# Binding helices against a mycothiol-dependent maleylpyruvate isomerase

The target was the mycothiol-dependent maleylpyruvate isomerase from Propionibacteriaceae.

Target sequence: MEPIGAFKRQALLPGDLNRLDRETGMLLATVDSLAEDELRGPSLCEGWSRAQVIGHLIGNADAMANLAHWARTGEETPMYASKEARNAAIDERAALPRQQLKEELHAASDRLRAALDELSGGVDTEVLQATFGPLNAWAVPALRITEVILHHHDLDTLWTLEEADMDAQEDGLLLCVGMSSGKDWGSGVRLITDEGEDLVLGAGETTLRGGRDALLAWLARGQTDGVRGEPPARPDPTLG

Starting minibinder: MDRDSRSLKERFREVYRRIQAILGANGNDDVAELYEELEYLYRVWRENGGGSDEEIRRRLEALAARLEQLEAQARAAR

The predicted pose of the binder on its target:
Amino acid sequence: MEPIGAFKRQALLPGDLNRLDRETGMLLATVDSLAEDELRGPSLCEGWSRAQVIGHLIGNADAMANLAHWARTGEETPMYASKEARNAAIDERAALPRQQLKEELHAASDRLRAALDELSGGVDTEVLQATFGPLNAWAVPALRITEVILHHHDLDTLWTLEEADMDAQEDGLLLCVGMSSGKDWGSGVRLITDEGEDLVLGAGETTLRGGRDALLAWLARGQTDGVRGEPPARPDPTLG
Amino acid sequence: MDRDSRSLKERFREVYRRIQAILGANGNDDVAELYEELEYLYRVWRENGGGSDEEIRRRLEALAARLEQLEAQARAAR
């Protein structure tokens, strides 16, 4: 079985880190622009406020840093202690005052960035066990970038997935297809991006076309703006 | 959706992209403040239904005029 993100290699790390810096910077600018009442309001992630989306991103940064440490040293450091601990931390962070929530996102982002830099010297373990299954260690930066752009979209501001780096959109789509491939797609779907990707889930009987951003938004969130074709039902959208 | 609504959404995104092009330059507090104002105006527009709205357009163009001055300053600093 091929791990998630098998298309990534050590040689791509410098470019992926630069891309992570760009997408993180855009996210931080958006978060820094949000007023208190906006933080407590709903996000596009059903059931979560914007503060909860940000709380998730803080914990996810530390989870990805755990994966980076595991890859570098061979010492197993799981993403989360448990699902219950992950969920409790989201709620605790979401309750933080606005300034502290922003500062914790900045700090967690910096911790992760430093941990990812250490991968430049190579890894002990190339295949990690993420919560969603086996993961290529060299895909950890792209996985974080995907979390950043999807949840940046969830903040429901002027930023949309169209604004994400084009390679980030491609990586996000490939990672989400990989994570979805084990699910029951029935007769299946074929995703053909305007940029040239041709990706198949299940038997691929229904063809959808659109930009990378549109097809990623459909696959991850069920949104149909910019999608050409008749989208089938998606399996359970929880990918992780 | 009428023509004005489509144009206003596109105008918001244009102003947003121009702000983003200069936002990181030397920690300019004026650009950061303008960005906060733009996001606030966008939220008000969305909450009012996101359609044509002459008052929102007027305020957005005022922001764009301030942005033009900041862009000129950024170019001069190079």

All structures and binding changes described here were computed by a model, and none was measured.

## Binder helices 2 and 3

Step 1 made the replacements E39V/Y42Q/R46Y in the starting binder, the first template, and the predicted effect on binding was strongly unfavorable. In helix 3, E39 and Y42 had rested against target L158, with E39 also hydrogen-bonding to its backbone, while R46 formed a salt bridge with target D156. The variant could not be placed reliably on the target, perhaps because so much of its hold on this loop changed at once.

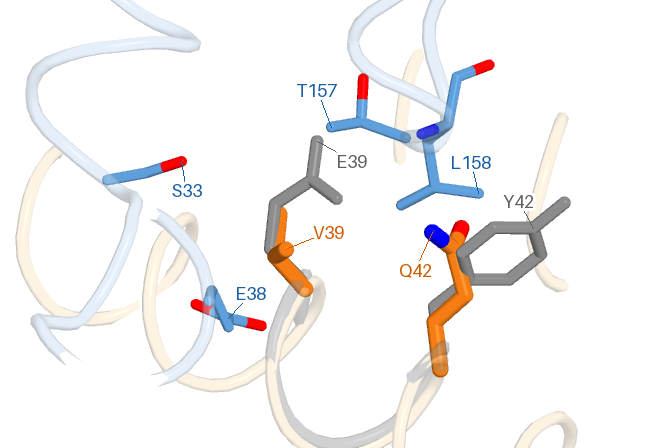
E39V and Y42Q overlaid on the earlier pose near target T157 and L158, with old side chains gray, new ones orange and target residues blue. Only one of the repeated predictions is pictured each time, with dashes for its possible hydrogen bonds; the text goes by what most predictions agree on, which may be fewer bonds.

Step 2 assessed R13N/E39V/R43K, whose modelled binding was much weaker than the template's. Binder R13, in helix 2, had hydrogen-bonded to target T160 and paired with E162 and E163, while binder R43 paired with target D37 and E38. Asparagine lacks arginine's charge and reach, and valine cannot hydrogen-bond through its side chain. No dependable pose emerged to separate these effects.

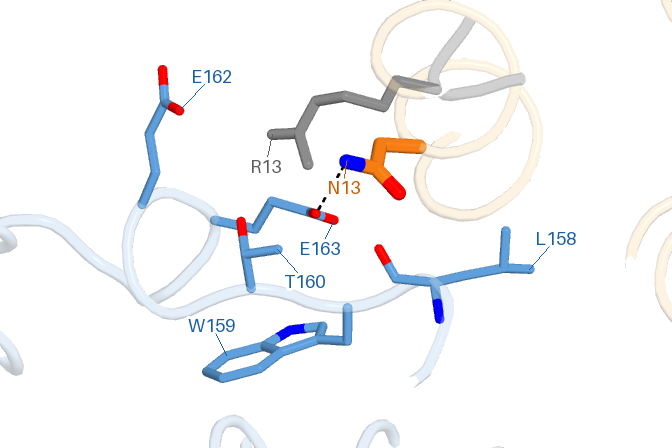
R13N beside target T160, E162 and E163.

According to the model, Y35V/Y42F in step 3 probably lowered affinity sharply. Binder Y35 had lain across target A29, T30 and S33 and hydrogen-bonded to T30. Valine offers neither the broad ring nor the hydroxyl, whereas phenylalanine at 42 gives up only the hydroxyl. Position 35 was thus the likelier cause, although the pose was uncertain.

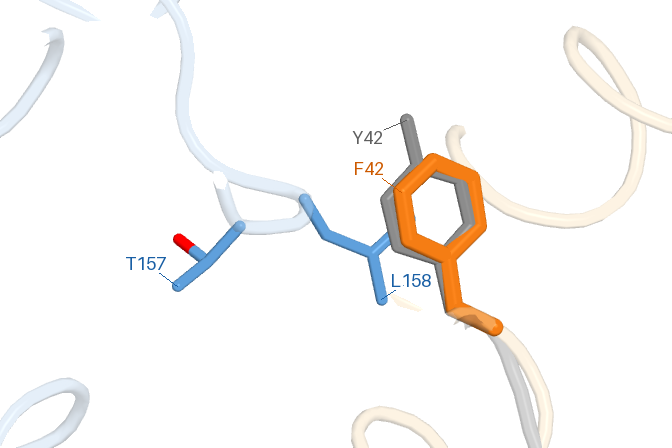
Y42F overlaid on the earlier pose beside target T157 and L158.

For F12W/L23F/R46Y in step 4, the computed effect was unfavorable. Binder F12 had leaned on target L158, and binder L23 had only grazed target A29. Larger rings may have fitted poorly there, and tyrosine at 46 lacked the charge to pair with target D156. The model settled on no clear arrangement.

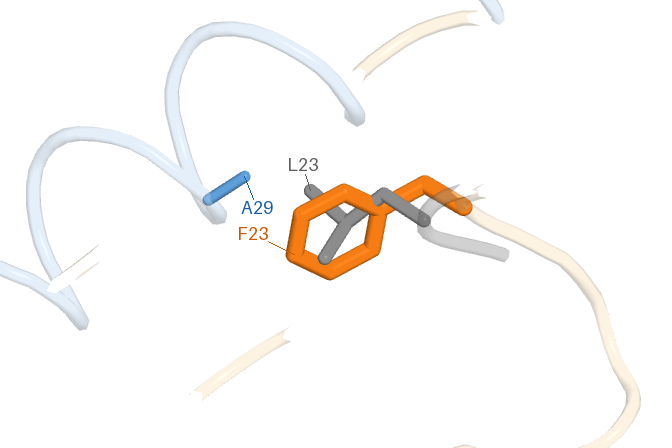
L23F overlaid on the earlier pose near target A29.

Step 5 examined F12Y/Y16T, which was predicted to bind far more weakly than the template. Binder Y16 had covered target L158, W159 and E163. Threonine is probably too short to span that surface and is less suited to a helix. Without a reliable pose, the added hydroxyl at 12 could not be judged separately.

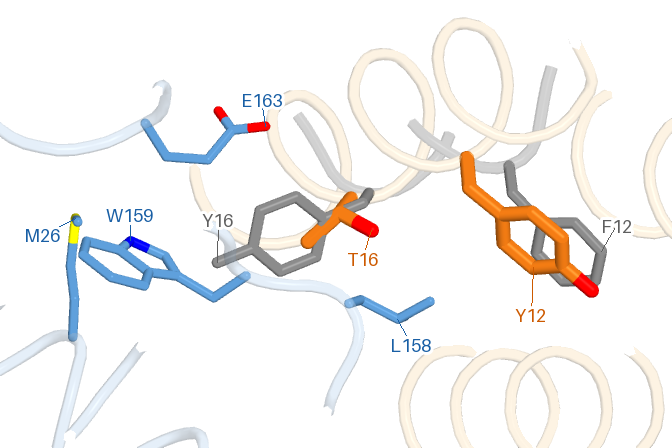
F12Y and Y16T near target L158, W159 and E163.

## The target helix at S33 and the loop at L158

In step 6, the model indicated that A32M/R46K probably raised affinity greatly. Binder A32 had made no lasting contact, but the long, flexible methionine reached target D32 and S33. Lysine at 46 preserved the salt bridge to target D156, and binder E39 gained packing against target T157. The added surface at 32 was a plausible explanation, though neither replacement was tried alone. Both were carried forward in the new template.

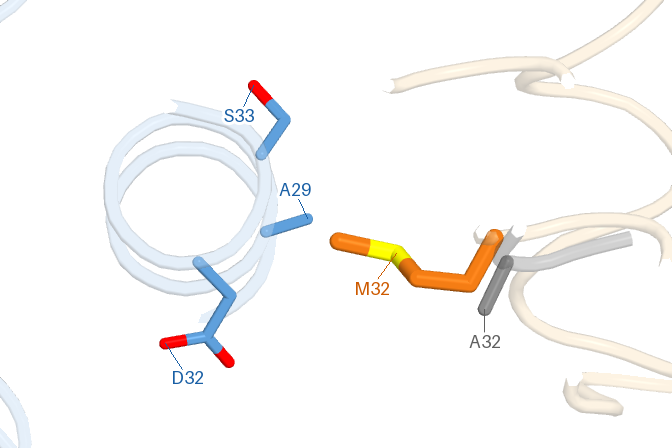
A32M beside target A29, D32 and S33.

Step 7 introduced F12M/E39A, with a strongly unfavorable predicted effect. Methionine at 12 still lay against target L158. Alanine at 39, however, lost the packing on target T157 and L158 and the hydrogen bond to the L158 backbone, and merely brushed S33. This suggested that the glutamate served twice, with its carbon chain covering the loop and its carboxylate accepting a hydrogen bond.

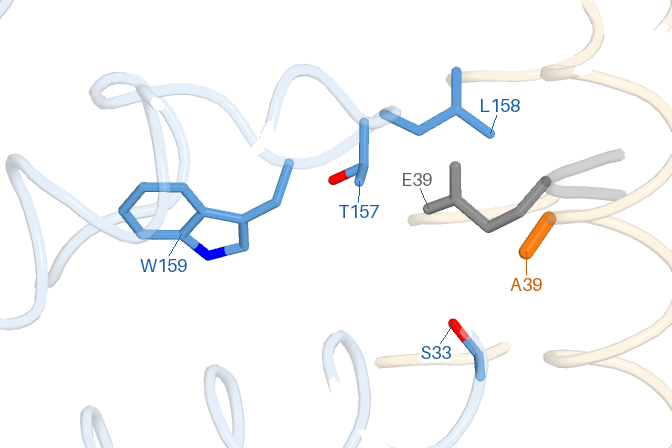
E39A near target S33, T157 and L158.

The step 8 variant, E39S/Y42V, had much weaker computed binding than the template. Both original binder residues had pressed against target T157 and L158. Serine can form hydrogen bonds but probably could not reach as far as glutamate, and valine offers less surface than tyrosine. The complex could not be modelled with confidence.

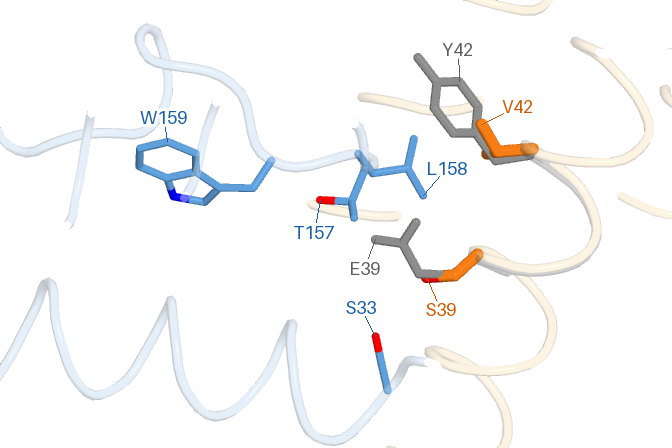
E39S and Y42V overlaid on the earlier pose near target T157 and L158.

By the model's estimate, L23M/Y35Q in step 9 probably lowered affinity. Methionine at 23 skimmed target A29, as leucine had. Glutamine at 35 kept contact with target S33 but lost A29 and T30, including the hydrogen bond. Binder F12, Y16 and Y42 also lost packing on target L158, E163 and T157, respectively, so the ring at 35 may have helped seat the whole binder.

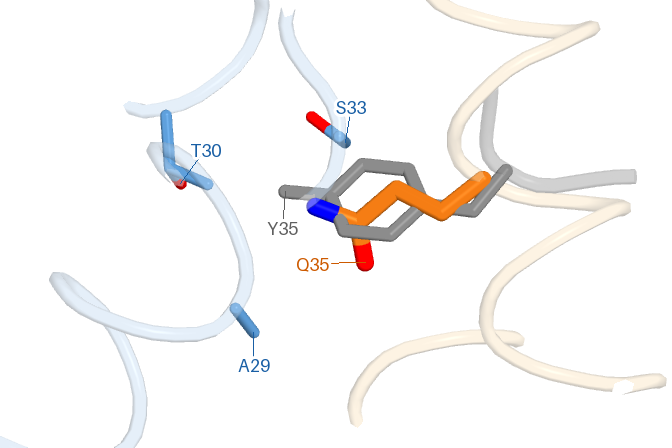
Y35Q facing target A29, T30 and S33.

The predicted effect of E36N/Y42P in step 10 was heavily unfavorable, and the pose was unresolved. Binder E36 had rested on target S33. Asparagine shortened that side chain, while proline removed the ring that covered target T157 and L158. Proline also lacks the backbone hydrogen a helix needs, so it may have distorted helix 3.

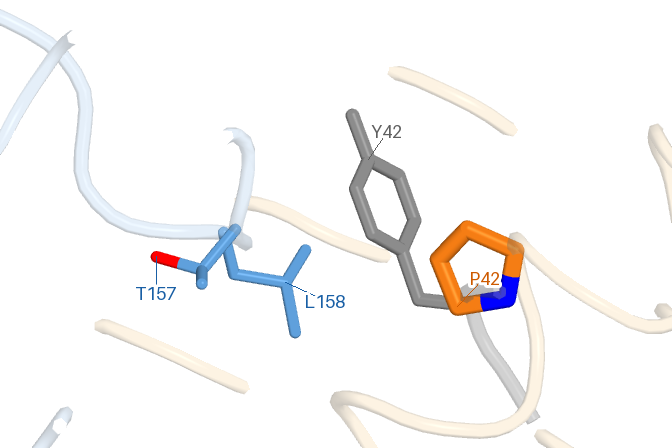
Y42P overlaid on the earlier pose beside target T157 and L158.

Step 11 assessed R17I/M32L, whose expected binding fell far below the template's. Isoleucine could not reproduce the salt bridges from binder R17 to target E162 and E163. Leucine at 32 remained hydrophobic, but is branched and shorter than methionine, and may have fitted target D32 and S33 less well. With no trustworthy pose, either could have been responsible.

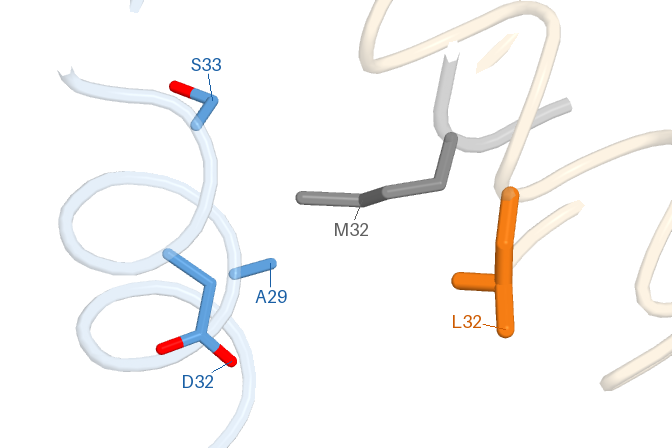
M32L near target A29, D32 and S33.

## The acidic patch and the interface rim

In step 12, Y16N/Y35L/E39A probably reduced affinity, according to the model. The smaller side chains kept only remnants of the old contacts: binder N16 with target L158, L35 with A29, and A39 faintly with S33. Binder Q20 gained packing on target M26 and a hydrogen bond to T30, but binder R13 lost its salt bridge to E163, and R17 lost those to E162 and E163. The binder appeared to have shifted away from this acidic patch.

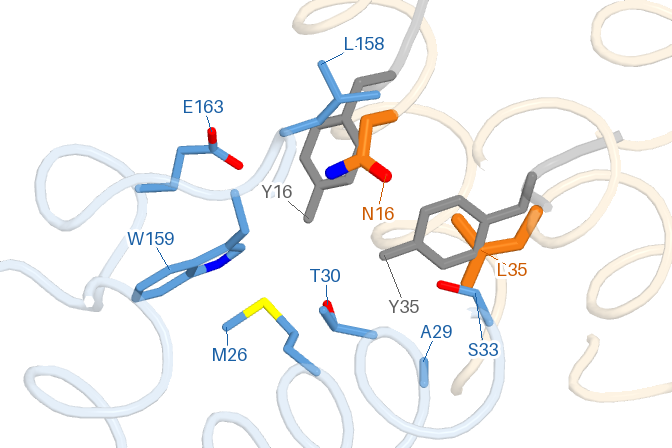
Y16N and Y35L near target A29, T30, S33, L158 and W159.

For K9L/G24M/E39A in step 13, the computed effect was unfavorable. Binder position 9 stayed clear of the target, while methionine at 24 made new contacts with target R22, G25 and M26. Alanine at 39 again gave up the loop, and binder R13 lost its links to target T160, E162 and E163. Extra packing at the rim apparently did not make up for these losses.

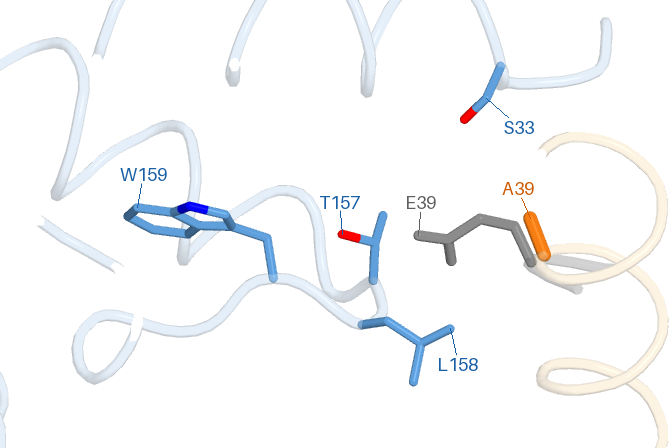
E39A beside target S33, T157, L158 and W159.

Step 14 examined R13S/E39D/K46R, which was modelled as binding far more weakly than the template. Serine removed the charge facing target E162 and E163. Aspartate kept the charge at 39 but, being a carbon shorter, may have fallen short of the target's L158 backbone. Arginine at 46 restored the starting residue. No reliable pose was available to apportion the loss.

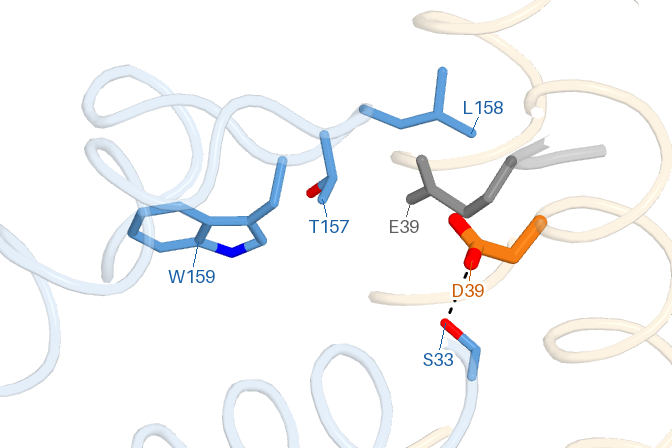
E39D near target T157 and L158.

The model suggested that F12P/K46Y in step 15 probably cut affinity severely, and it could not place the variant securely. Proline removed the ring beside target L158 and may have disrupted binder helix 2. Tyrosine at 46 again took away the positive partner of target D156.

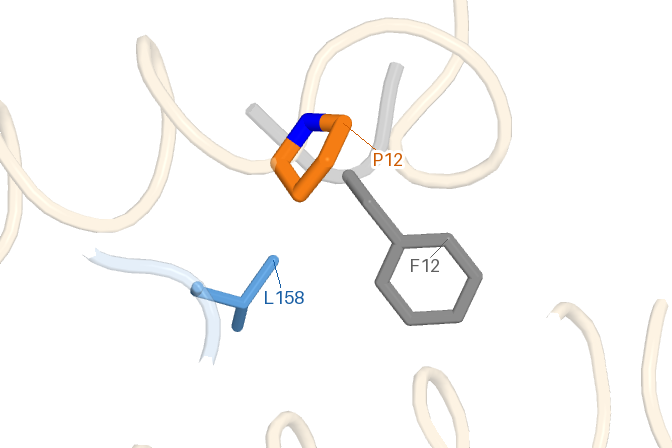
F12P overlaid on the earlier pose beside target L158.

## Peripheral and outlying positions

Step 16 introduced F12M/Q20M/R43E, and the predicted effect was favorable. The methionines made only glancing contacts: binder M12 with target L158, and M20 with A29, where glutamine had grazed M26. The charge reversal at 43 exchanged salt bridges with target D37 and E38 for one with R50. Binder K46 gained packing and a backbone hydrogen bond at target D156, although it now lay near the like-charged R50. A closer fit around D156 and R50 may explain the gain, but no replacement was isolated. All three entered the template.

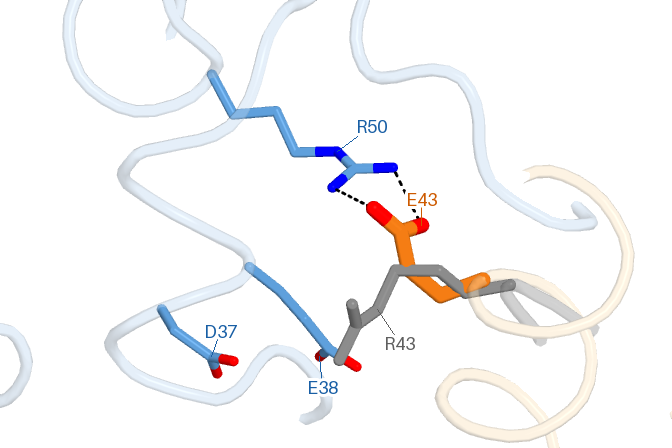
R43E among target D37, E38 and R50.

The step 17 variant, E36D/Y40N/Y42P, had far weaker predicted binding than the template and no well-defined pose. Binder E36 had contacted target S33, and binder Y40 had only brushed target E38. Proline at 42 was the likeliest cause, since it both removed packing on target T157 and L158 and threatened the helix.

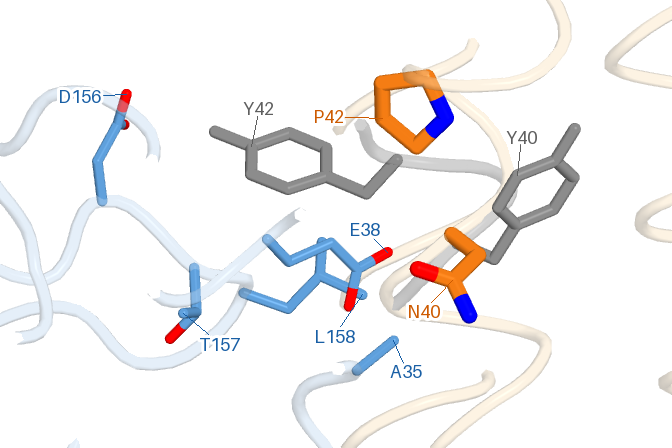
Y40N and Y42P overlaid on the earlier pose near target E38, T157 and L158.

In the model, R3P/E54P in step 18 probably left affinity about unchanged. These binder positions, in helices 1 and 4, made no persistent target contact before or after, which may explain why proline was tolerated. The template was retained.

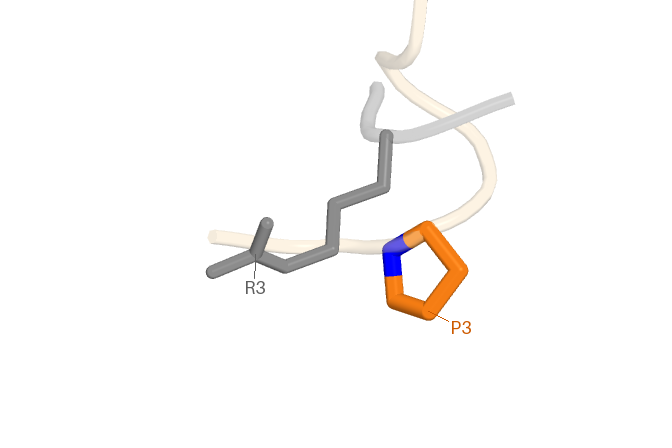
R3P, with no target residue close enough to be drawn.

## What the target asks of a binder

The best design came from step 16 and carried F12M/Q20M/A32M/R43E/R46K. It had a confidently modelled interface and was predicted to bind far better than the starting binder.

Final sequence: MDRDSRSLKERMREVYRRIMAILGANGNDDVMELYEELEYLYEVWKENGGGSDEEIRRRLEALAARLEQLEAQARAAR

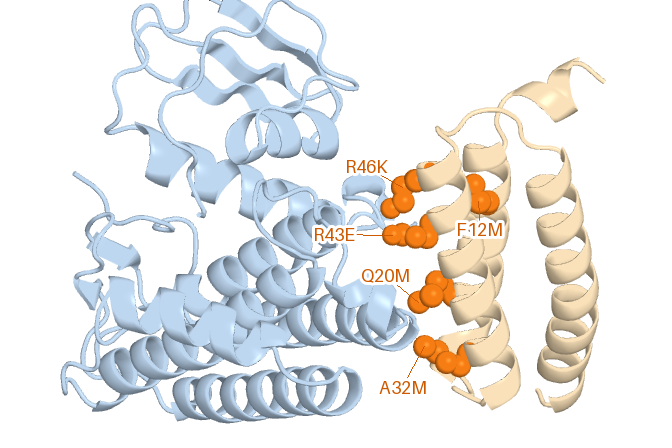
The final complex, with the target pale blue, the binder pale orange and side chains that differ from the start as orange spheres.

Although replacements were always tested in groups, the predictions favored surrounding target L158 with binder Y16, L38, E39 and Y42, using substantial side chains and a glutamate long enough to reach the loop backbone. Against the target helix spanning A29 to S33, they favored tyrosine at binder position 35, supported by methionine at 32 and glutamate at 36.

The preferred charges were arginines at binder positions 13 and 17 for target E162 and E163, lysine at 46 for D156, and glutamate at 43 for R50. Positions 12 and 20 accepted methionine while contributing little contact. The predictions argued against shortening E39, replacing the tyrosines at 16, 35 or 42, removing positive charge at 13, 17 or 46, and placing proline within the binding helices.